The target is rat mitochondrial transcription factor A.

Target sequence: SSLGNYPKKPMSSYLRFSTEQLPKFKAKHPDAKVSELIRKIAAMWRELPEAEKKVYEADFKAEWKVYKEAVSKYKEQLTPSQLMGLEKEARQKRLKKKAQIKRRELILLGKPKRPRSAYNIYVSESFQEAKDESAQGKLKLVNQAWKNLSHDEKQAYIQLAKDDRIRYDNEMKSWEEQMAEVGRSDLIRRSVKRPPGDISEN

Starting minibinder sequence: MAYTEDELKEMLLKDFREDPSGQIEAAEERGEEINFEKVEEFEEVLLEFYLNPDATAEDAYNKMLEIAGDDEVAQELADVWYFILKNSPFQ

Modelled complex:
């Protein structure tokens, strides 16, 4: 297909480093999960001397230039319909990035964190005590323990989740009043109705 | 010999599919519907996190929350993944 002929992106400098190091780490830690080893390699990369990183980065920069030229040449061979398909994909990626930027803005404005479920409260409290070397292994043990909890034992966490819902509702009400005061009524949930006489006009 | 990018991604995807099996099973036991398209989108976010040394657990979490939207089961899966990412040995 025409998509099979699209030029391949070069590996980033870090990705090339990772694929080179992973076999060595697997040999040293044959029972470790690849995801855990990749995080160890990431730490190694962050501590790598800048001169060594620059070699990888220069190679990537050169390969990127060749890639962009190849993409331009590939696009010159496409029909208008094929080009519209590529542009549709690019537009969808831009929309996803715009949503990420909006979410980051809300964090910076102090939007309250959403309410936790009973399960997530249990995991949060139980994770540190789980006996396993990996986070995934700990979570697996905690998940099994949750499944084994009695109805009565789960009720304590269900109550905590109900309390956290109340916390969230109160914090959101306060936060939305603050957003209205600073002229950001666009951030207020549409289903929230303002009490009569309590609202300054913006 | 170095692995290829595709080999590395497949090894990571295998880990990602094994790790949340308990959370998926628990949701099914509660009779909740799993949106597997969103689970697959989370895998792309996780690949970005593990394959970018500057990626943070918070950024990955925010992307997964956007994917989840109002889907409470997907929100719970995102929370579980955030907890895993925050407690990785080399955050």

All structures and binding outcomes here are computational estimates, and none has been measured.

## Variant 1

Problem: How would you characterise the binding outcome of the binder mutations Q23A, E32D, I84V and N87Q?

Solution: Predicted binding improves, and all four carry forward. Binder Ala23 keeps its packing against target Tyr119 and adds a backbone hydrogen bond to it. Val84 and Gln87 both gain contact with target Ala135, while Asp32 has no steady partner. A closer fit may explain the gain, but no mutation can be credited individually.

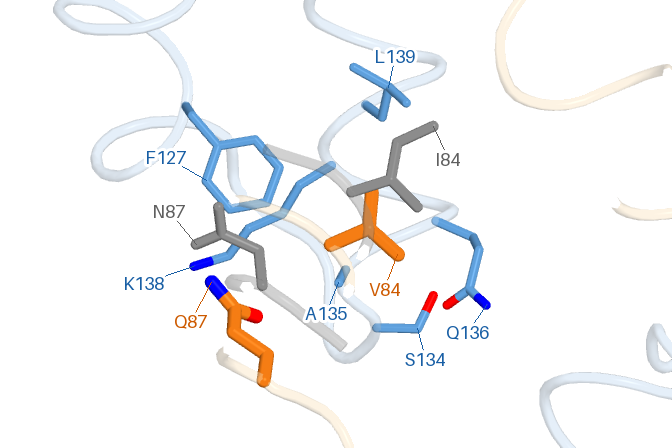
I84V and N87Q near target Phe127, Ala135 and Leu139, with old side chains gray, new ones orange and target residues blue. These views use one predicted model apiece and draw its polar contacts as dashes; the discussion ignores those that don't recur across predictions.

## Variant 2

Problem: What verdict would you give E10Q, A23P, E44K and V80F?

Solution: Very unfavourable; predicted binding falls far below the best design so far, with no reliable placement on the target. Binder Ala23 and Val80 previously rested against target Tyr119. Proline may distort the first helix, though the other mutations could contribute.

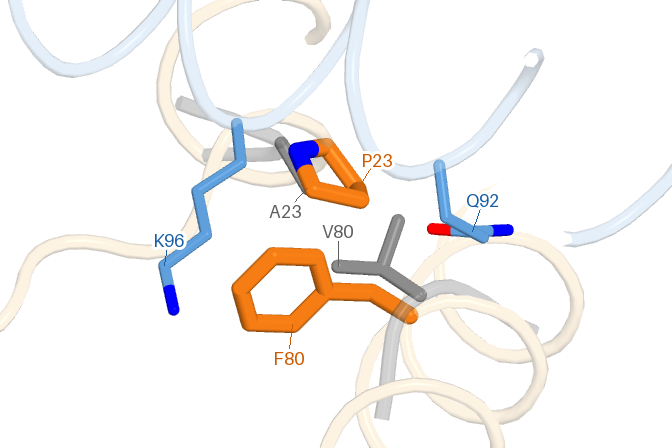
V80F and A23P near target Gln92 and Lys96, with the earlier binder overlaid on the variant.

## Variant 3

Problem: Is the combination of E5M, L8H, Y50V and Q75I an upgrade?

Solution: No, a large predicted downgrade, with no convincing bound arrangement. Binder Leu8 and Tyr50 previously met target Ile38, and Gln75 hydrogen-bonded to target Arg114. Polar histidine and smaller valine may spoil that packing, and an isoleucine side chain cannot hydrogen-bond.

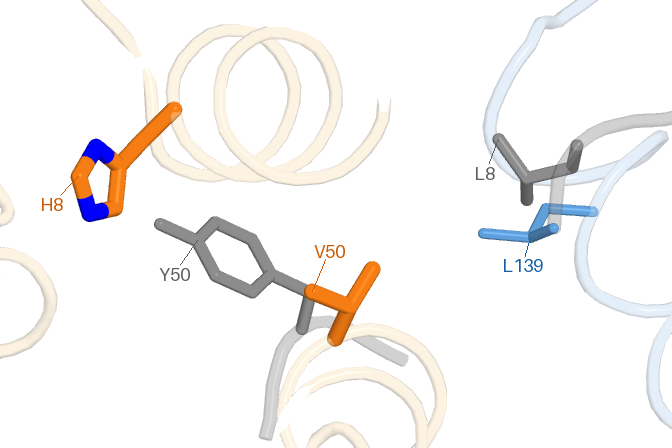
Y50V and L8H near target Leu139, with the earlier binder overlaid on the variant.

## Variant 4

Problem: Does E76D favour binding or disfavour it?

Solution: Neither, the prediction suggests, so binder Glu76 stays. The shorter aspartate keeps the hydrogen bond to target Ser117, adds one to Asn120 and forms a salt bridge with Arg114. Lost packing against target Tyr119 may offset these gains.

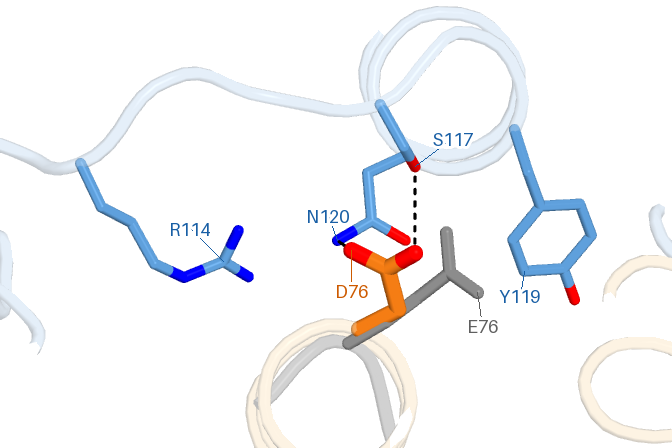
E76D with target Arg114, Ser117, Tyr119 and Asn120.

## Variant 5

Problem: How would you characterise binding after Y61E and D70E?

Solution: Modelled binding improves, and both mutations are kept. Binder position 61 only grazes target Arg114 before and after, and position 70 has no steady partner. Elsewhere, the backbones of binder Leu85 and Gln87 gain hydrogen bonds to target Arg39, but contacts at the mutated sites do not explain the improvement.

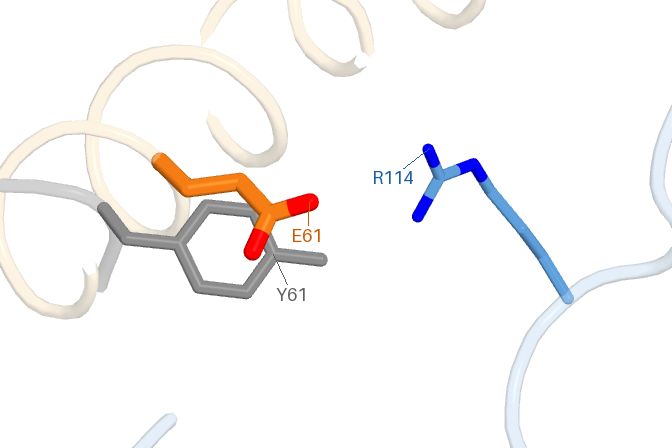
Y61E beside target Arg114.

## Variant 6

Problem: What is your verdict on P20R, V80Y, F83D and Q87G?

Solution: Neutral; predicted binding is flat, and none is adopted. Binder Tyr80 meets target Tyr119 and Leu139 as valine did. Asp83 trades packing against target Val123 and Phe127 for a salt bridge with Arg116, while Gly87 gives up hydrogen bonds to target Arg39 and Lys138. Gains and losses may cancel.

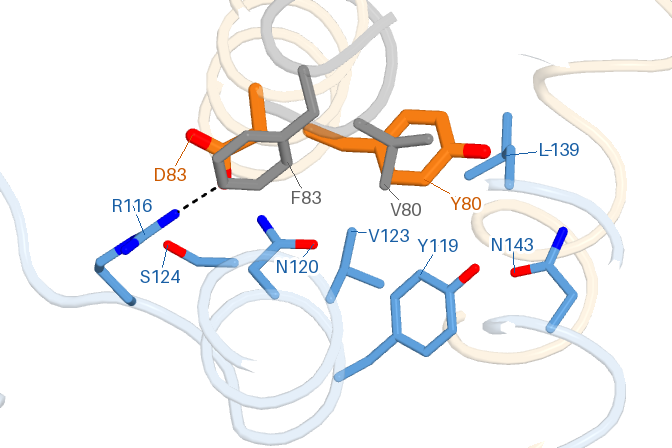
F83D and V80Y with target Arg116, Tyr119, Ser124 and Leu139.

## Variant 7

Problem: Do Y3F, E29Q, N52V and P89W amount to an upgrade?

Solution: No, a steep downgrade in computed binding. Binder Phe3 retains tyrosine's contacts, and Gln29 reaches target Lys147. Bulky Trp89 lies against target Glu36 and Lys40, whereas proline met Arg39, and binder Phe49 also loses that arginine. Disruption there is a plausible but unproven cause.

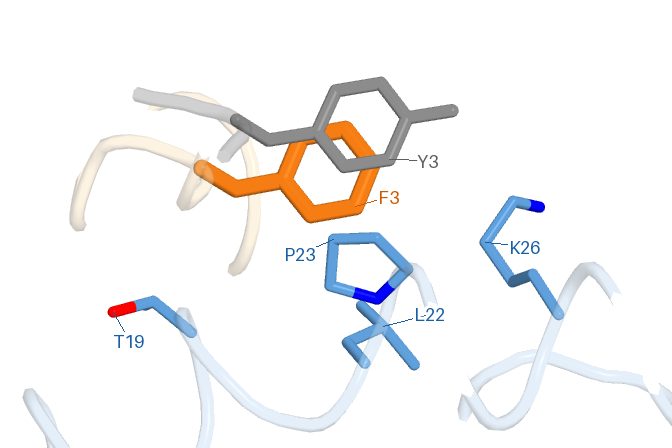
Y3F with target Thr19, Leu22, Pro23 and Lys26.

## Variant 8

Problem: Do L13K and E76D together favour binding or disfavour it?

Solution: They probably disfavour it in the prediction, and neither is kept. Binder Asp76 adds a hydrogen bond to target Asn120, while position 13 makes no lasting contact either way. Because E76D alone was neutral earlier, suspicion falls on Lys13, which might unsettle the binder's own packing.

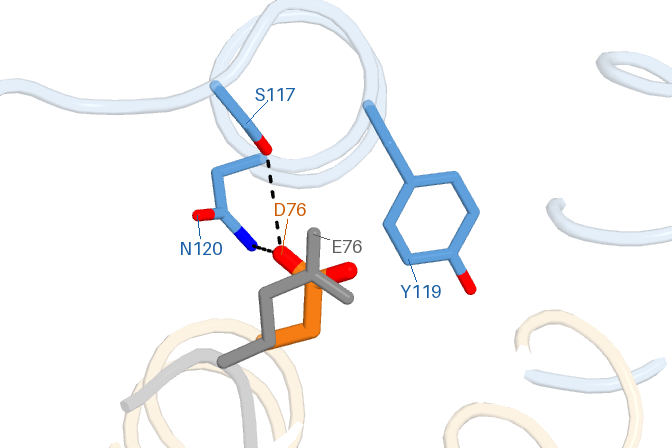
E76D with target Ser117, Tyr119 and Asn120.

## Variant 9

Problem: How would you describe the outcome of L8R, G22D, Y50F and Q87F?

Solution: Predicted binding is severely impaired, and the binder's position becomes uncertain. Arg8 brings charge where leucine met target Thr19 and Ile38, and Phe87 lacks glutamine's ability to hydrogen-bond with target Lys138. Either could hurt, as could the other two mutations.

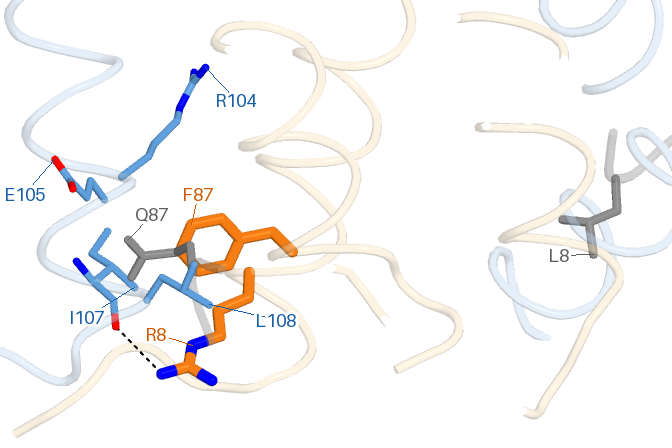
Q87F and L8R near target Arg104, Glu105, Ile107 and Leu108, with the earlier binder overlaid on the variant.

## Variant 10

Problem: What verdict do M1W, Y3A, A23M and Q87E earn?

Solution: Neutral; expected binding holds level, and the best design so far stands. Binder Trp1 covers target Leu22, Pro23 and Lys26, perhaps compensating for the lost Tyr3 ring. Met23 touches target Leu139 instead of Tyr119, and Glu87 makes a salt bridge with target Lys138 where glutamine made a hydrogen bond.

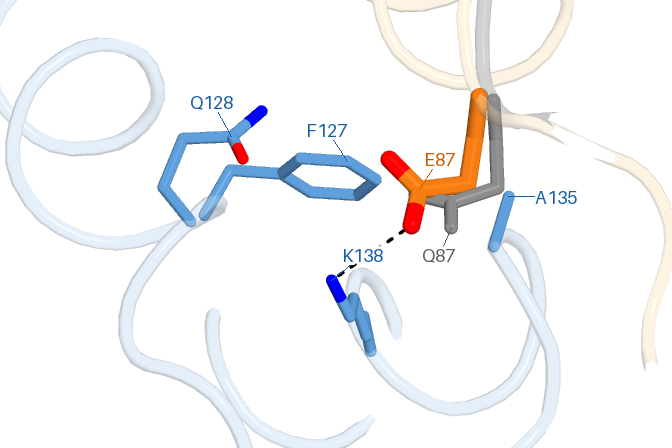
Q87E with target Phe127, Ala135 and Lys138.

## Variant 11

Problem: Is A23F with F83Y an upgrade?

Solution: No, probably a downgrade in modelled binding. Binder Phe23 reaches target Asn143 but loses the backbone hydrogen bond to Tyr119. Tyr83 hydrogen-bonds to target Arg116 and the Asn120 backbone but leaves Phe127. The new contacts may not repay those losses.

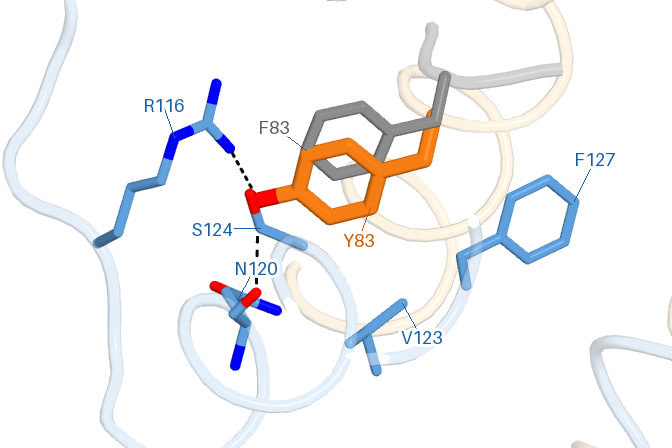
F83Y with target Arg116, Asn120, Val123 and Phe127.

## Variant 12

Problem: Does pairing P20A with E76D favour binding or disfavour it?

Solution: It favours predicted binding, and both join the best design so far. Binder Asp76 keeps its hydrogen bond to target Ser117 and gains a salt bridge with Arg114. Ala20 has no steady target contact, but may suit the first helix better than proline. Since E76D brought no gain earlier, the benefit may come from Ala20 or the pairing.

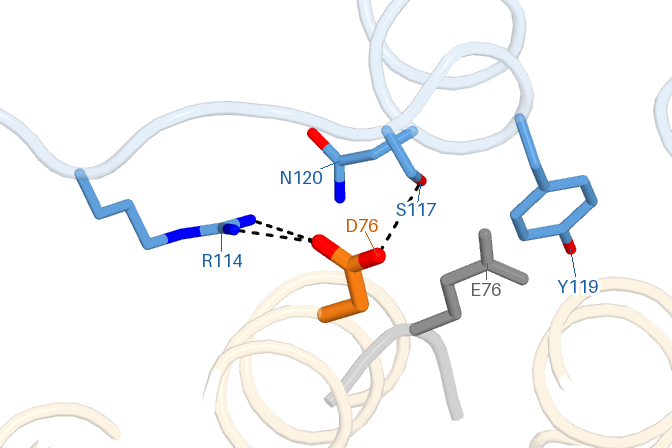
E76D with target Arg114, Ser117, Tyr119 and Asn120.

## Variant 13

Problem: How would you characterise the effect of F42M?

Solution: Computed binding improves, and the mutation is retained. Neither side chain at this site in the binder's second helix steadily touches the target, although binder Pro89 regains contact with target Arg39. The effect is presumably indirect, with flexible methionine perhaps letting the helices settle differently.

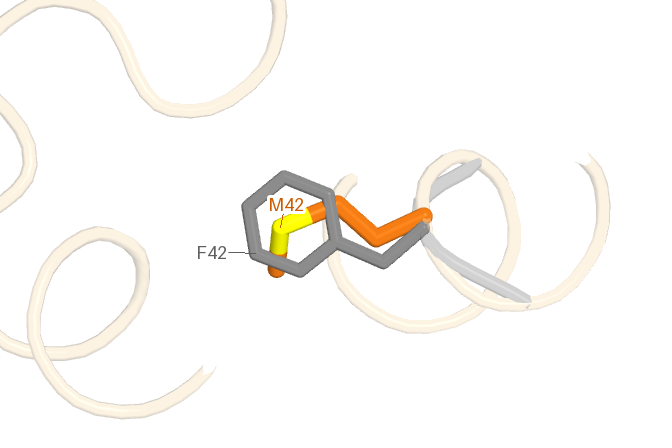
F42M in the binder, with no target residue close enough to draw.

## Variant 14

Problem: What verdict would you give D15F and E18Y?

Solution: Unfavourable; predicted binding drops sharply, leaving no dependable model of the complex. Binder Asp15 previously hydrogen-bonded to target Ser35 and the backbone of Val34 and Ser35, while Glu18 formed a salt bridge with target Lys33. Uncharged aromatic rings cannot reproduce that network, which likely explains the drop.

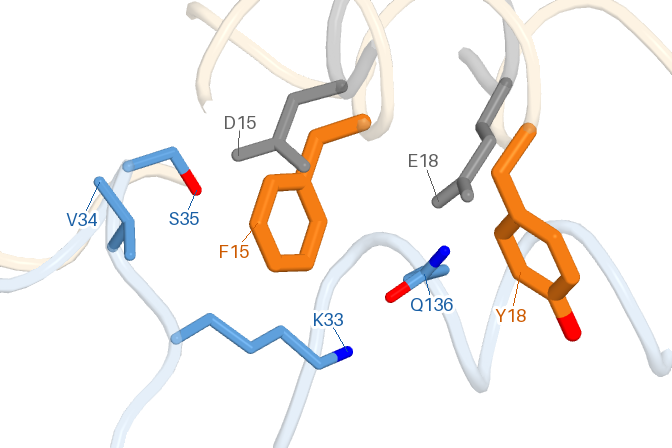
D15F and E18Y with target Lys33, Val34, Ser35 and Gln136.

## Variant 15

Problem: Is Q87N an upgrade?

Solution: No, more of a predicted sidegrade, so binder Gln87 remains. The shorter asparagine exchanges contacts with target Arg39, Ala135 and Lys138 for packing against Phe127 and a hydrogen bond to Gln128. This loop position seems able to find partners with either amide.

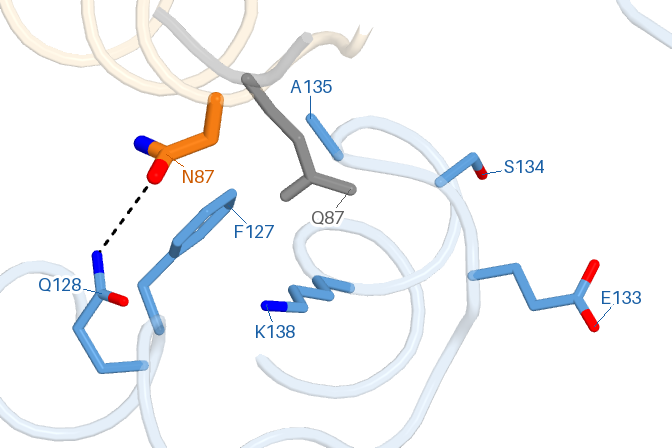
Q87N with target Phe127, Gln128, Ala135 and Lys138.

## The resulting design

The overall best is variant 13, predicted to bind far better than the start. It carries P20A, Q23A, E32D, F42M, Y61E, D70E, E76D, I84V and N87Q.

Final sequence: MAYTEDELKEMLLKDFREDASGAIEAAEERGDEINFEKVEEMEEVLLEFYLNPDATAEDAENKMLEIAGEDEVAQDLADVWYFVLKQSPFQ

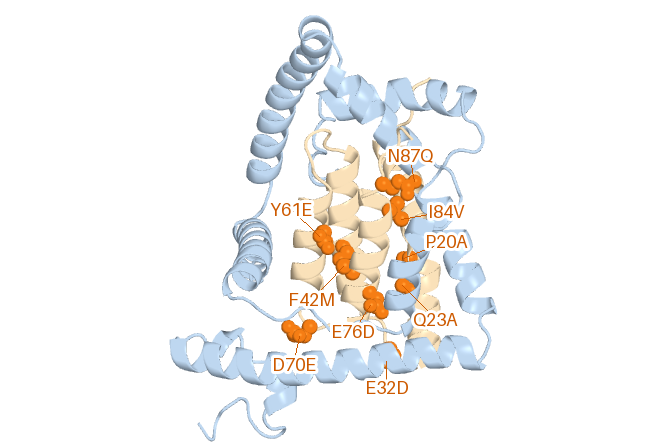
The whole final complex, with the target pale blue, the binder pale orange and side chains that differ from the start as orange spheres.

## What this target wants

The predictions favour acidic binder residues facing the target's lysines and arginines: Glu18 and Asp19 at target Lys33, and Asp76 and Asp79 at target Arg114. They also favour a small hydrogen-bond acceptor, Asp15, against the backbone of target Val34 and Ser35. An added salt bridge does not guarantee a gain, however.

Hydrophobic and aromatic side chains supply the favoured packing. Binder Leu8 and Tyr50 meet target Ile38, Val80 meets target Leu139, and Phe83 covers target Val123 and Phe127, although positions 80 and 83 tolerate some change. A ring from binder position 3 or 1 can cover target Leu22 and Pro23. The best design also has a small alanine at 23, a polar residue at the tolerant position 87, and Ala20 and Met42 without direct target contacts.

The predictions argue against aromatics at binder positions 15 and 18, polar or charged residues at 8, proline at 23 and tryptophan at 89. Each warning comes from mutations made in groups, so individual blame remains uncertain.